# Side-chain swaps in a nanobody against a plasmid stabilization protein

The target is a plasmid stabilization protein from Flavobacteriales.

Target sequence: MKREVVITPRAKMEVEEIFNYLETKWNNEVKRKFSNKINSTIQLIVENPELFPISSINKKIRKVVISKQTSLFYHYNIKHIVIVSVFDTRQNPNKLKDLK

Starting nanobody, numbered sequentially along the chain: QVQLQESGGGLVQPGGSLRLSCAASGFTIIDNPMYWVRQAPEKGLEWVSTIQFEGGTTYYKESVKGRFTVSRDNAKNTLYLQMNSLKPEDAAQYYCATIGHDYYGRIRLYRGQGTQVTVSS

This is the structural model for those sequences.
């Protein structure tokens, strides 16, 4: 694996919000399954950064649907995979326009 | 068990056409988003096309839009990729794929062995 994974402050905050919600409103098993989804998705991206579709918002940002309600957004360069957001894609798409 | 088998590849001249098929078993393609991905020599897997399970909405990589058409036959549980106006840059091993989840929530990529598309003058 040549590329290092970088998780932006925005993406870290979004993942923590989801973890807190799942732990509070559901249970630790649901939280653990979601964590496994995130980690395994990142691994697929590291192995094949061009595997997932380009998002409709930005030609450089790709989108992975990780559950019915949640998608992961990333871009990459020669050295890094950058996870820029993890959130419910049915929210206002204008929130995605400033992703870098 | 999930299985996918691609076929229909071959050698064509630039501007030619091919139709790829992907027979699926162990799951139903109507209930799952399906993807075509490809791999050129010494390159990683590259997304080509998606057909969504709800409504059958299709999406394409920009460089193939207007030339490639993804479709499915739900009764035969088979995915298709019609490739027209083929270019040398389209030469690759083509795979159909789907993304599944295991009991522990881990994302898994399922694909077949692929079918080779060669474009040469």
């Amino acid at each position: 694996m040549k590329r290092e994974v970088v998780i932006t402050p925005r993406a870290k905050m979004e993942v923590e919000e989801i973890f807190n919600y799942l732990e509070t409103k559901w249970n630790n098993e649901v939280k653990r399954k979601f964590s496994n989804k995130i980690n395994s998705t990142i691994q697929l991206i590291v192995e094949n950064p061009e595997l997932f579709p380009i998002s409709s918002i930005n030609k450089k940002i790709r989108k992975v649907v990780i559950s019915k309600q949640t998608s992961l957004f990333y871009h990459y360069n020669i050295k890094h995979i950058v996870i820029v957001s993890v959130f419910d894609t049915r929210q206002n798409p204008n929130k995605l326009k400033d992703l870098k | 068990q999930v299985q996918l088998q691609e076929s229909g590849g071959g050698l064509v001249q630039p501007g030619g056409s091919l139709r790829l098929s992907c027979a699926a078993s162990g799951f139903t393609i109507i209930d799952n988003p399906m993807y075509w991905v490809r791999q050129a020599p010494e390159k990683g897997l590259e997304w080509v096309s998606t057909i969504q399970f709800e409504g059958g909405t299709t999406y394409y990589k920009e460089s193939v839009k207007g030339r490639f058409t993804v479709s499915r036959d739900n009764a035969k549980n088979t995915l298709y990729l019609q490739m027209n106006s083929l270019k040398p840059e389209d030469a690759a091993q083509y795979y159909c794929a789907t993304i599944g989840h295991d009991y522990y929530g881990r994302i898994r990529l399922y694909r077949g062995q692929g079918t080779q598309v060669t474009v040469s003058s």

All structures and binding effects here are computed predictions, not experimental measurements.

## Candidate 1

What happens if we swap isoleucine 107 to glutamine in the nanobody's CDR3 loop?

Prediction: Modelled affinity is lower than for the starting design, which remains our reference. Both residues lie against target Lys37 and hydrogen-bond to target Ser40 through their backbone, so the contacts leave the loss unexplained.

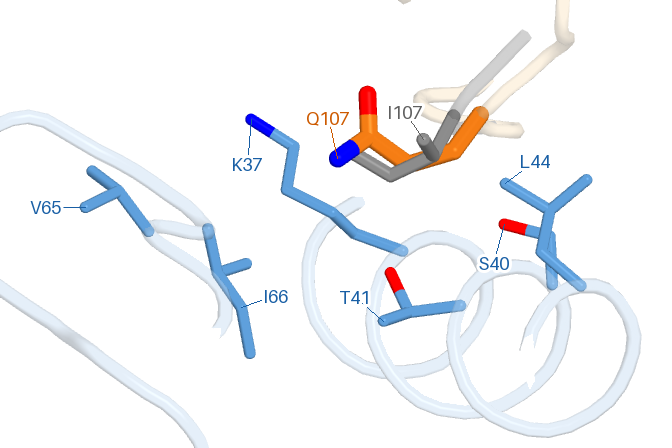
Isoleucine 107 (gray) to glutamine (orange), with target Lys37, Ser40 and Thr41 in blue. Each close-up shows one of several predicted models, with close polar atoms joined by dashes; a bond that most other predictions lack is treated as absent in the text.

## Candidate 2

How about two CDR3 swaps, tyrosine 104 to aspartate and glycine 105 to phenylalanine?

Prediction: Computed affinity is about the same. Asp104 adds a salt bridge to target Arg32, and Phe105 rests against target Lys33 and Lys37, yet together they bring no net benefit.

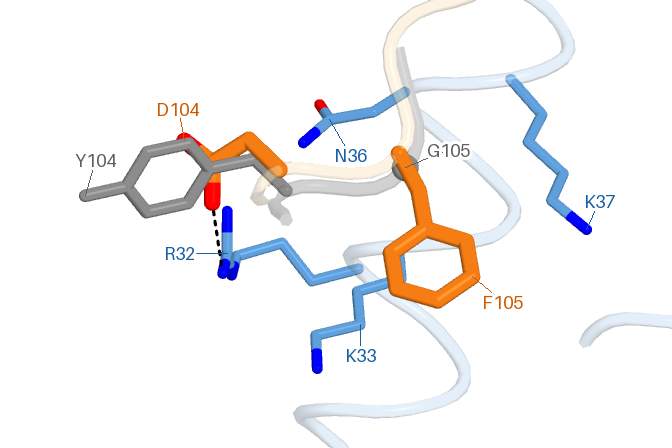
Tyrosine 104 to aspartate and glycine 105 to phenylalanine, beside target Arg32, Lys33 and Lys37.

## Candidate 3

What follows from histidine 101 to methionine with tyrosine 103 to tryptophan, also in CDR3?

Prediction: The pair is predicted to bind much like the reference. Met101 meets target Lys37 more fully, and Trp103 keeps the backbone hydrogen bond to target Lys33. Elsewhere the nanobody gains packing but loses a hydrogen bond.

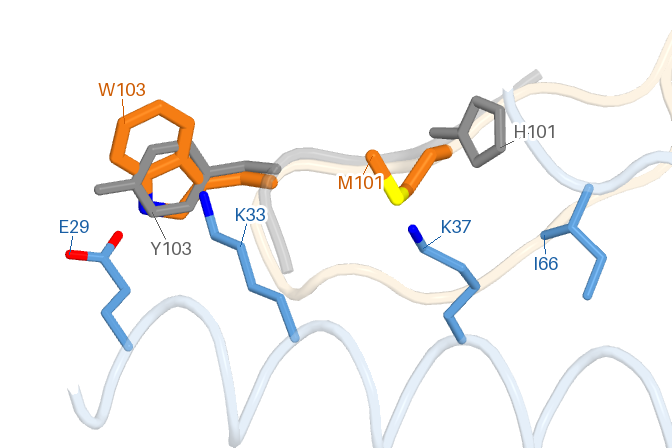
Histidine 101 to methionine and tyrosine 103 to tryptophan, near target Lys33 and Lys37.

## Candidate 4

What does tyrosine 104 to tryptophan do alone?

Prediction: Expected affinity hardly moves. The larger ring reaches target Arg32, while the backbone hydrogen bond to target Asn36 persists.

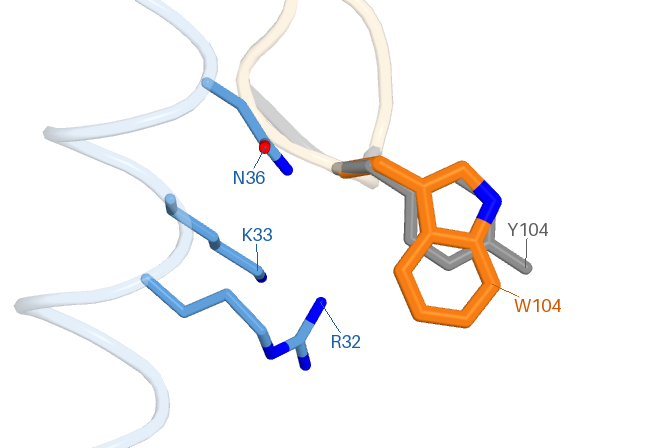
Tyrosine 104 to tryptophan, with target Arg32 and Asn36.

## Candidate 5

And isoleucine 99 to proline with tyrosine 103 to serine?

Prediction: This candidate is predicted to bind far worse. Pro99 gives up isoleucine's hydrophobic contact with target Phe52, and Ser103 only grazes target Lys33, losing the backbone hydrogen bond. Proline may also distort CDR3, but either swap could be responsible.

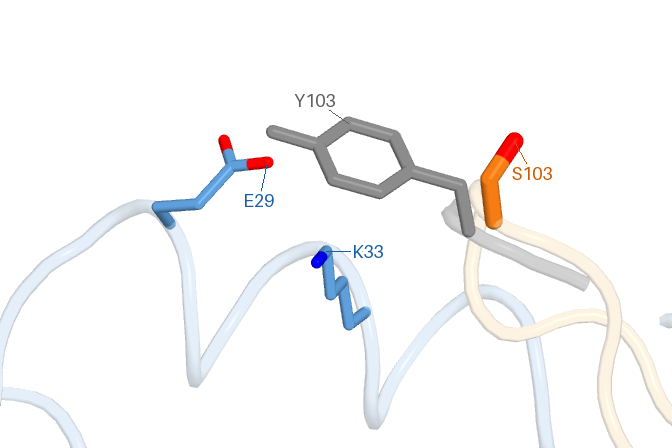
Tyrosine 103 to serine, near target Glu29 and Lys33.

## Candidate 6

Where do tyrosine 104 to asparagine and glycine 105 to aspartate take us?

Prediction: Modelled affinity stays level. Asn104 retains the backbone bond to target Asn36. Asp105 trades glycine's backbone bond with target Lys37 for packing and a salt bridge, perhaps an even exchange.

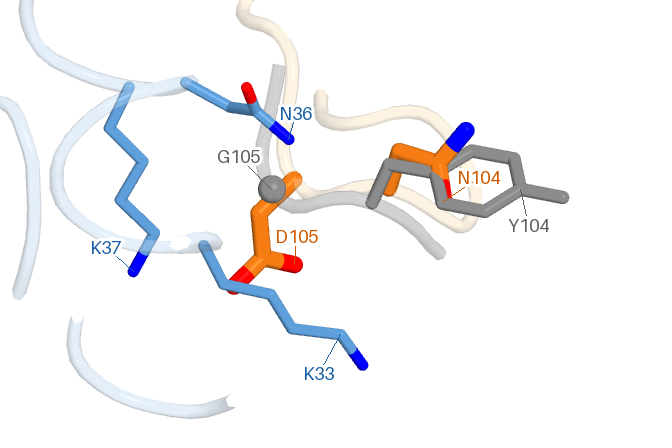
Tyrosine 104 to asparagine and glycine 105 to aspartate, beside target Asn36 and Lys37.

## Candidate 7

What if CDR3 loses a charge, through arginine 106 to phenylalanine?

Prediction: The swap is predicted to leave binding essentially unchanged. Both side chains lean on target Asn36 and Ser40, suggesting that the charge is dispensable.

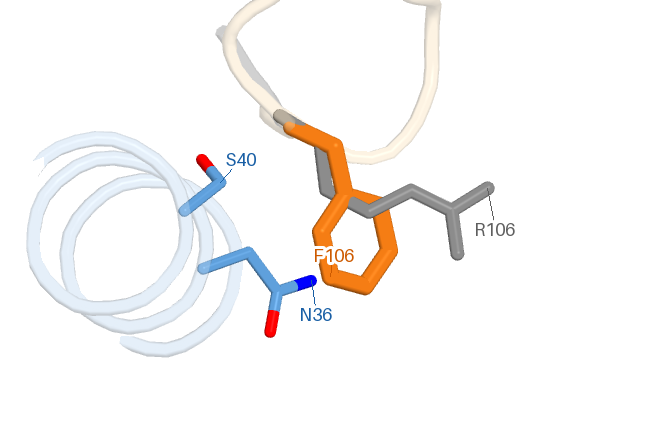
Arginine 106 to phenylalanine, with target Asn36 and Ser40.

## Candidate 8

How does glycine 105 to asparagine fare?

Prediction: It is predicted to weaken binding. Asn105 hydrogen-bonds to the backbone of target Lys33 but drops glycine's bond with target Lys37, and nanobody Leu45 leaves target Leu51. Aspartate lost that same bond in candidate 6 without penalty, so its negative charge may suit these lysines better.

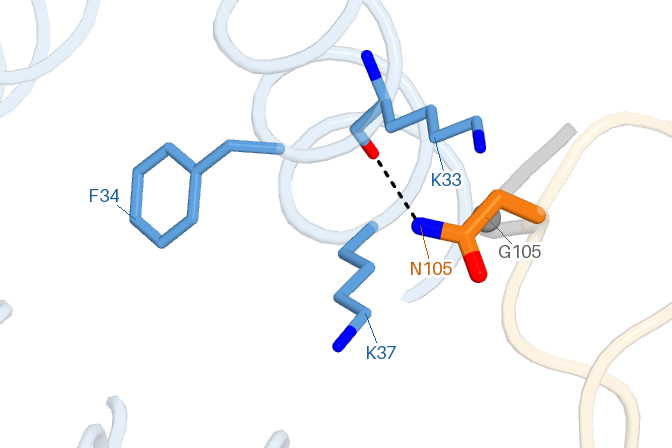
Glycine 105 to asparagine, near target Lys33 and Lys37.

## Candidate 9

What comes of arginine 106 to tyrosine with isoleucine 107 to lysine?

Prediction: Computed affinity is lower. Tyr106 preserves arginine's contacts, and Lys107 adds packing and a hydrogen bond with target Ile66. However, Leu45 in the nanobody framework loses its hold on target Asn48 and Leu51, which may outweigh the gains.

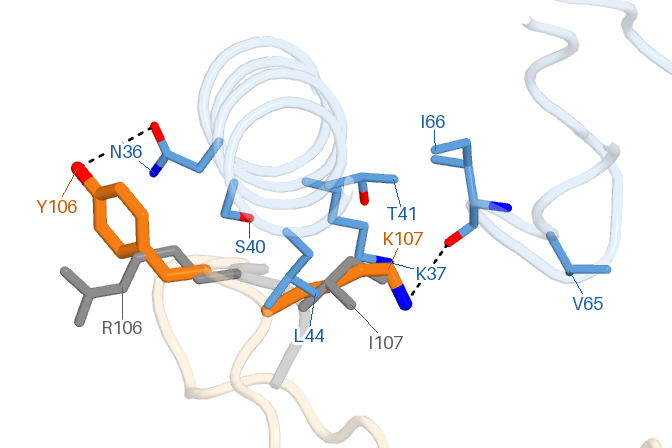
Arginine 106 to tyrosine and isoleucine 107 to lysine, with target Asn36, Ser40 and Ile66.

## Candidate 10

What about glycine 105 to aspartate with isoleucine 107 to arginine?

Prediction: The pair is predicted to bind about as well as the reference, still the starting design. Arg107 adds hydrogen bonds to target Thr41 and the backbone of Val65, while framework Leu45 and Trp47 lose theirs to target Asn48 and Glu50. These effects may cancel.

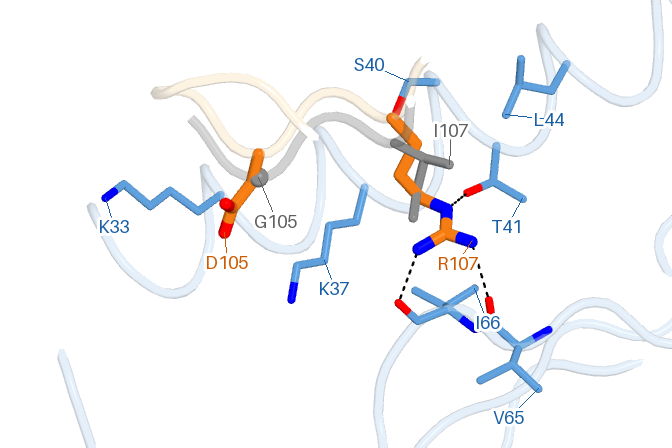
Glycine 105 to aspartate and isoleucine 107 to arginine, near target Lys37, Thr41 and Val65.

## Candidate 11

What do you expect from tyrosine 104 to aspartate with isoleucine 107 to asparagine?

Prediction: This candidate is predicted to bind better and becomes the reference. Asp104 forms a salt bridge with target Arg32. Asn107 gives up packing against target Lys37, keeps the bond to Ser40, and adds hydrogen bonds to Thr41 and the backbone of Ile66.

A short amide, able to donate and accept hydrogen bonds, plausibly suits these polar groups. The same salt bridge brought no net gain in candidate 2, which hints at a role for Asn107, but neither swap is tested alone.

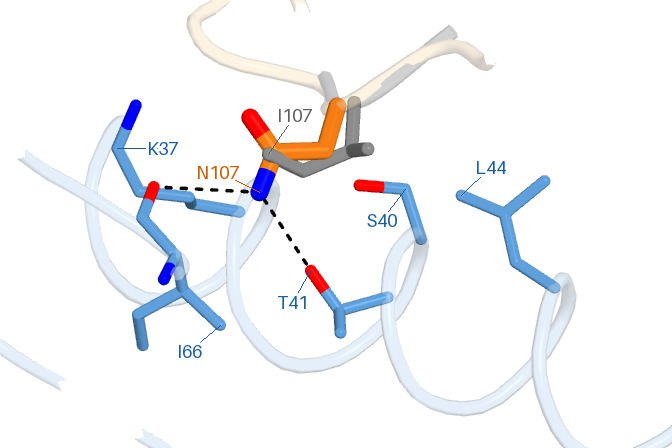
Isoleucine 107 to asparagine, with target Ser40, Thr41 and Ile66.

## Candidate 12

From this reference, what happens with glycine 55 to glutamate in CDR2 and asparagine 107 to glutamine?

Prediction: Expected affinity is lower. Position 55 makes no lasting target contact either way. Gln107 lies against target Lys37 and Thr41 but loses the hydrogen bonds to Thr41 and Ile66. Its extra carbon may misplace the amide, though Glu55 could also contribute.

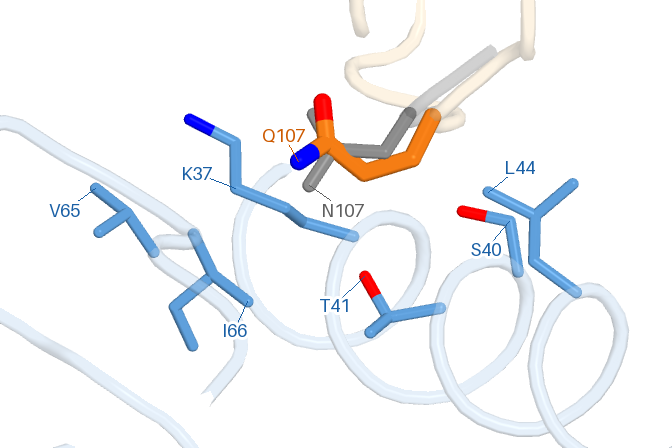
Asparagine 107 to glutamine, beside target Lys37, Thr41 and Ile66.

## Candidate 13

Turning to CDR1, what does proline 33 to valine do?

Prediction: The swap is predicted to strengthen binding, and it joins Asp104 and Asn107 in the reference. Both residues touch target Val65, but nearby nanobody Tyr35 now also meets target Phe52. Releasing proline's backbone constraint may let this stretch settle against the hydrophobic surface.

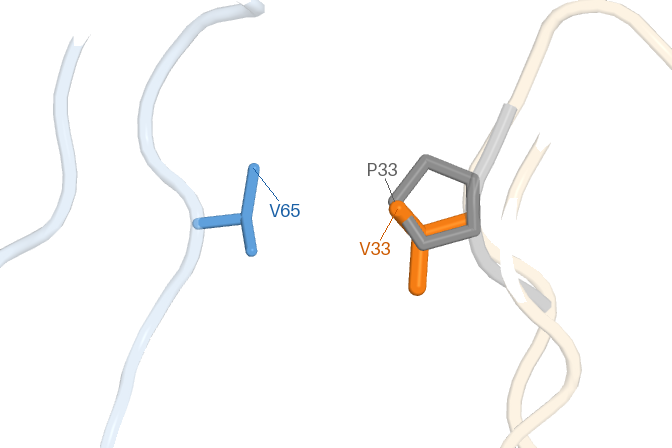
Proline 33 to valine, with target Val65.

## Candidate 14

How about glutamine 52 to glutamate in CDR2, with arginine 106 to histidine?

Prediction: Modelled affinity is similar, so the reference stays. Glu52 gains a salt bridge to target Lys63, and His106 keeps arginine's contacts. Nanobody Asp104 now sits near target Glu29, whose like charge may offset the gain.

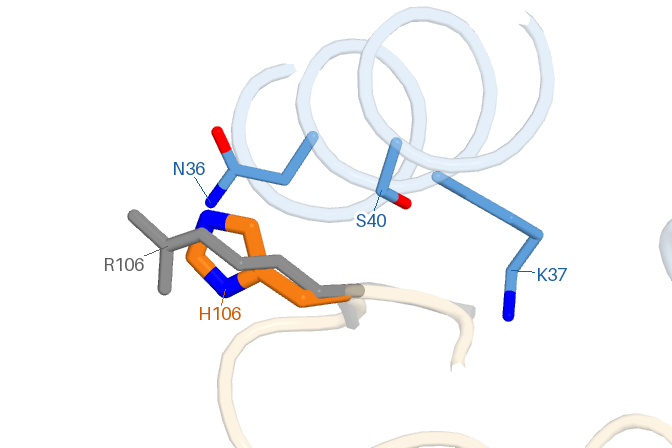
Arginine 106 to histidine, near target Asn36 and Ser40.

## Candidate 15

What if we swap isoleucine 29 to phenylalanine in CDR1 and phenylalanine 53 to proline in CDR2?

Prediction: Together they are predicted to weaken binding. Position 29 has no stable target contact before or after, while Pro53 loses the aromatic ring's contact with target Lys68. Nanobody Val33 and Tyr35 also part from target Val65 and Phe52. Either swap might reshape these neighbouring loops.

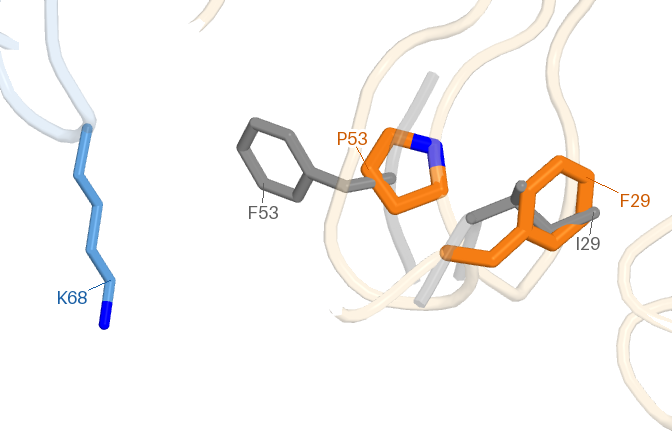
Isoleucine 29 to phenylalanine and phenylalanine 53 to proline, with target Lys68.

## Candidate 16

And isoleucine 99 to valine with arginine 106 to histidine?

Prediction: Computed affinity holds roughly steady. Val99 keeps contact with target Phe52 and also touches Leu44, while His106 sits against target Asn36 and Ser40 as arginine does. A smaller branched hydrophobe seems adequate at 99.

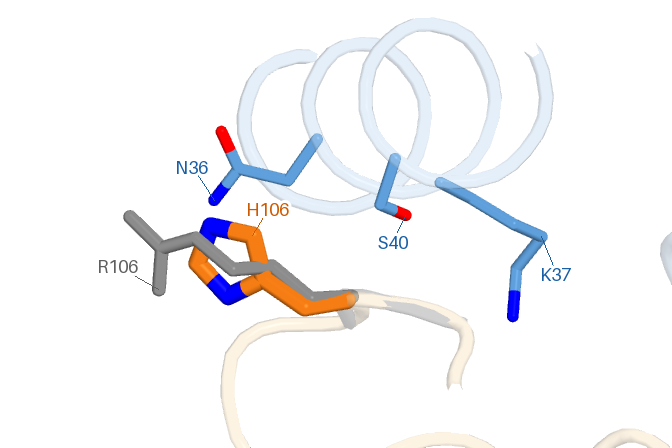
Arginine 106 to histidine, beside target Asn36, Lys37 and Ser40.

## Candidate 17

What does asparagine 107 to lysine do alone?

Prediction: Modelled affinity is far lower. Lys107 keeps the hydrogen bonds to target Ser40 and Ile66 but loses the one to Thr41. Nanobody Tyr35, Leu45 and Trp47 also lose packing against target Pro53, Leu51 and Phe52, respectively. The long side chain may shift the nanobody away from that patch.

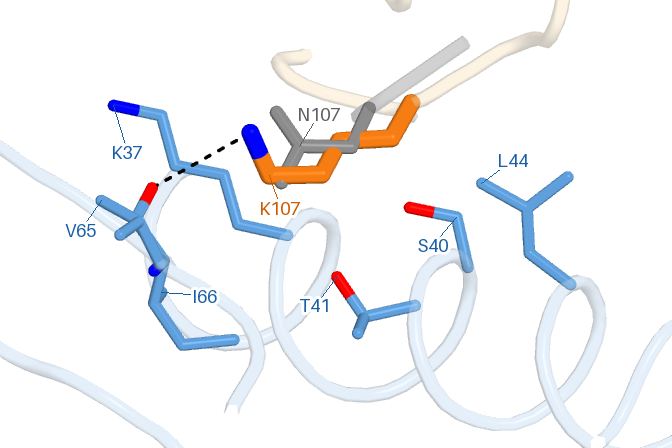
Asparagine 107 to lysine, with target Lys37, Thr41 and Ile66.

## What this target wants

The best design overall is candidate 13, predicted to bind far better than the start, with moderate confidence in its modelled interface. It carries proline 33 to valine, tyrosine 104 to aspartate and isoleucine 107 to asparagine.

Final sequence: QVQLQESGGGLVQPGGSLRLSCAASGFTIIDNVMYWVRQAPEKGLEWVSTIQFEGGTTYYKESVKGRFTVSRDNAKNTLYLQMNSLKPEDAAQYYCATIGHDYDGRNRLYRGQGTQVTVSS

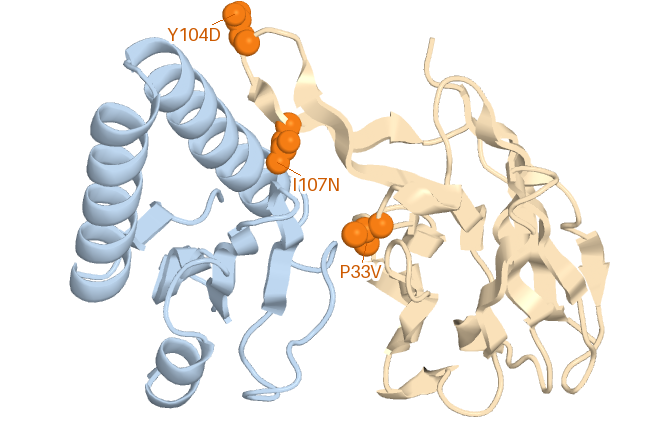
The final complex, with the target pale blue, the nanobody pale orange and the swapped side chains as orange spheres.

The predictions favor hydrophobic and aromatic cover over target Leu51, Phe52 and Pro53, supplied by nanobody Tyr35, Val37, Leu45, Trp47, Ile99 and Leu109. Alongside, they favor valine at 33 against target Val65 and keeping phenylalanine at 53 against target Lys68.

Along the target helix, they favor polar partners in CDR3: aspartate at 104 facing target Arg32, combined with asparagine at 107 bonding to target Ser40, Thr41 and Ile66. Nanobody positions 104 and 106 appear tolerant, whereas 107 is selective.

The predictions argue against lysine or glutamine at 107, asparagine at 105 and, on the evidence of paired swaps only, proline at 53 or 99. An added salt bridge or packing contact often leaves predicted affinity unchanged, so weigh each local gain against what the rest of the interface loses.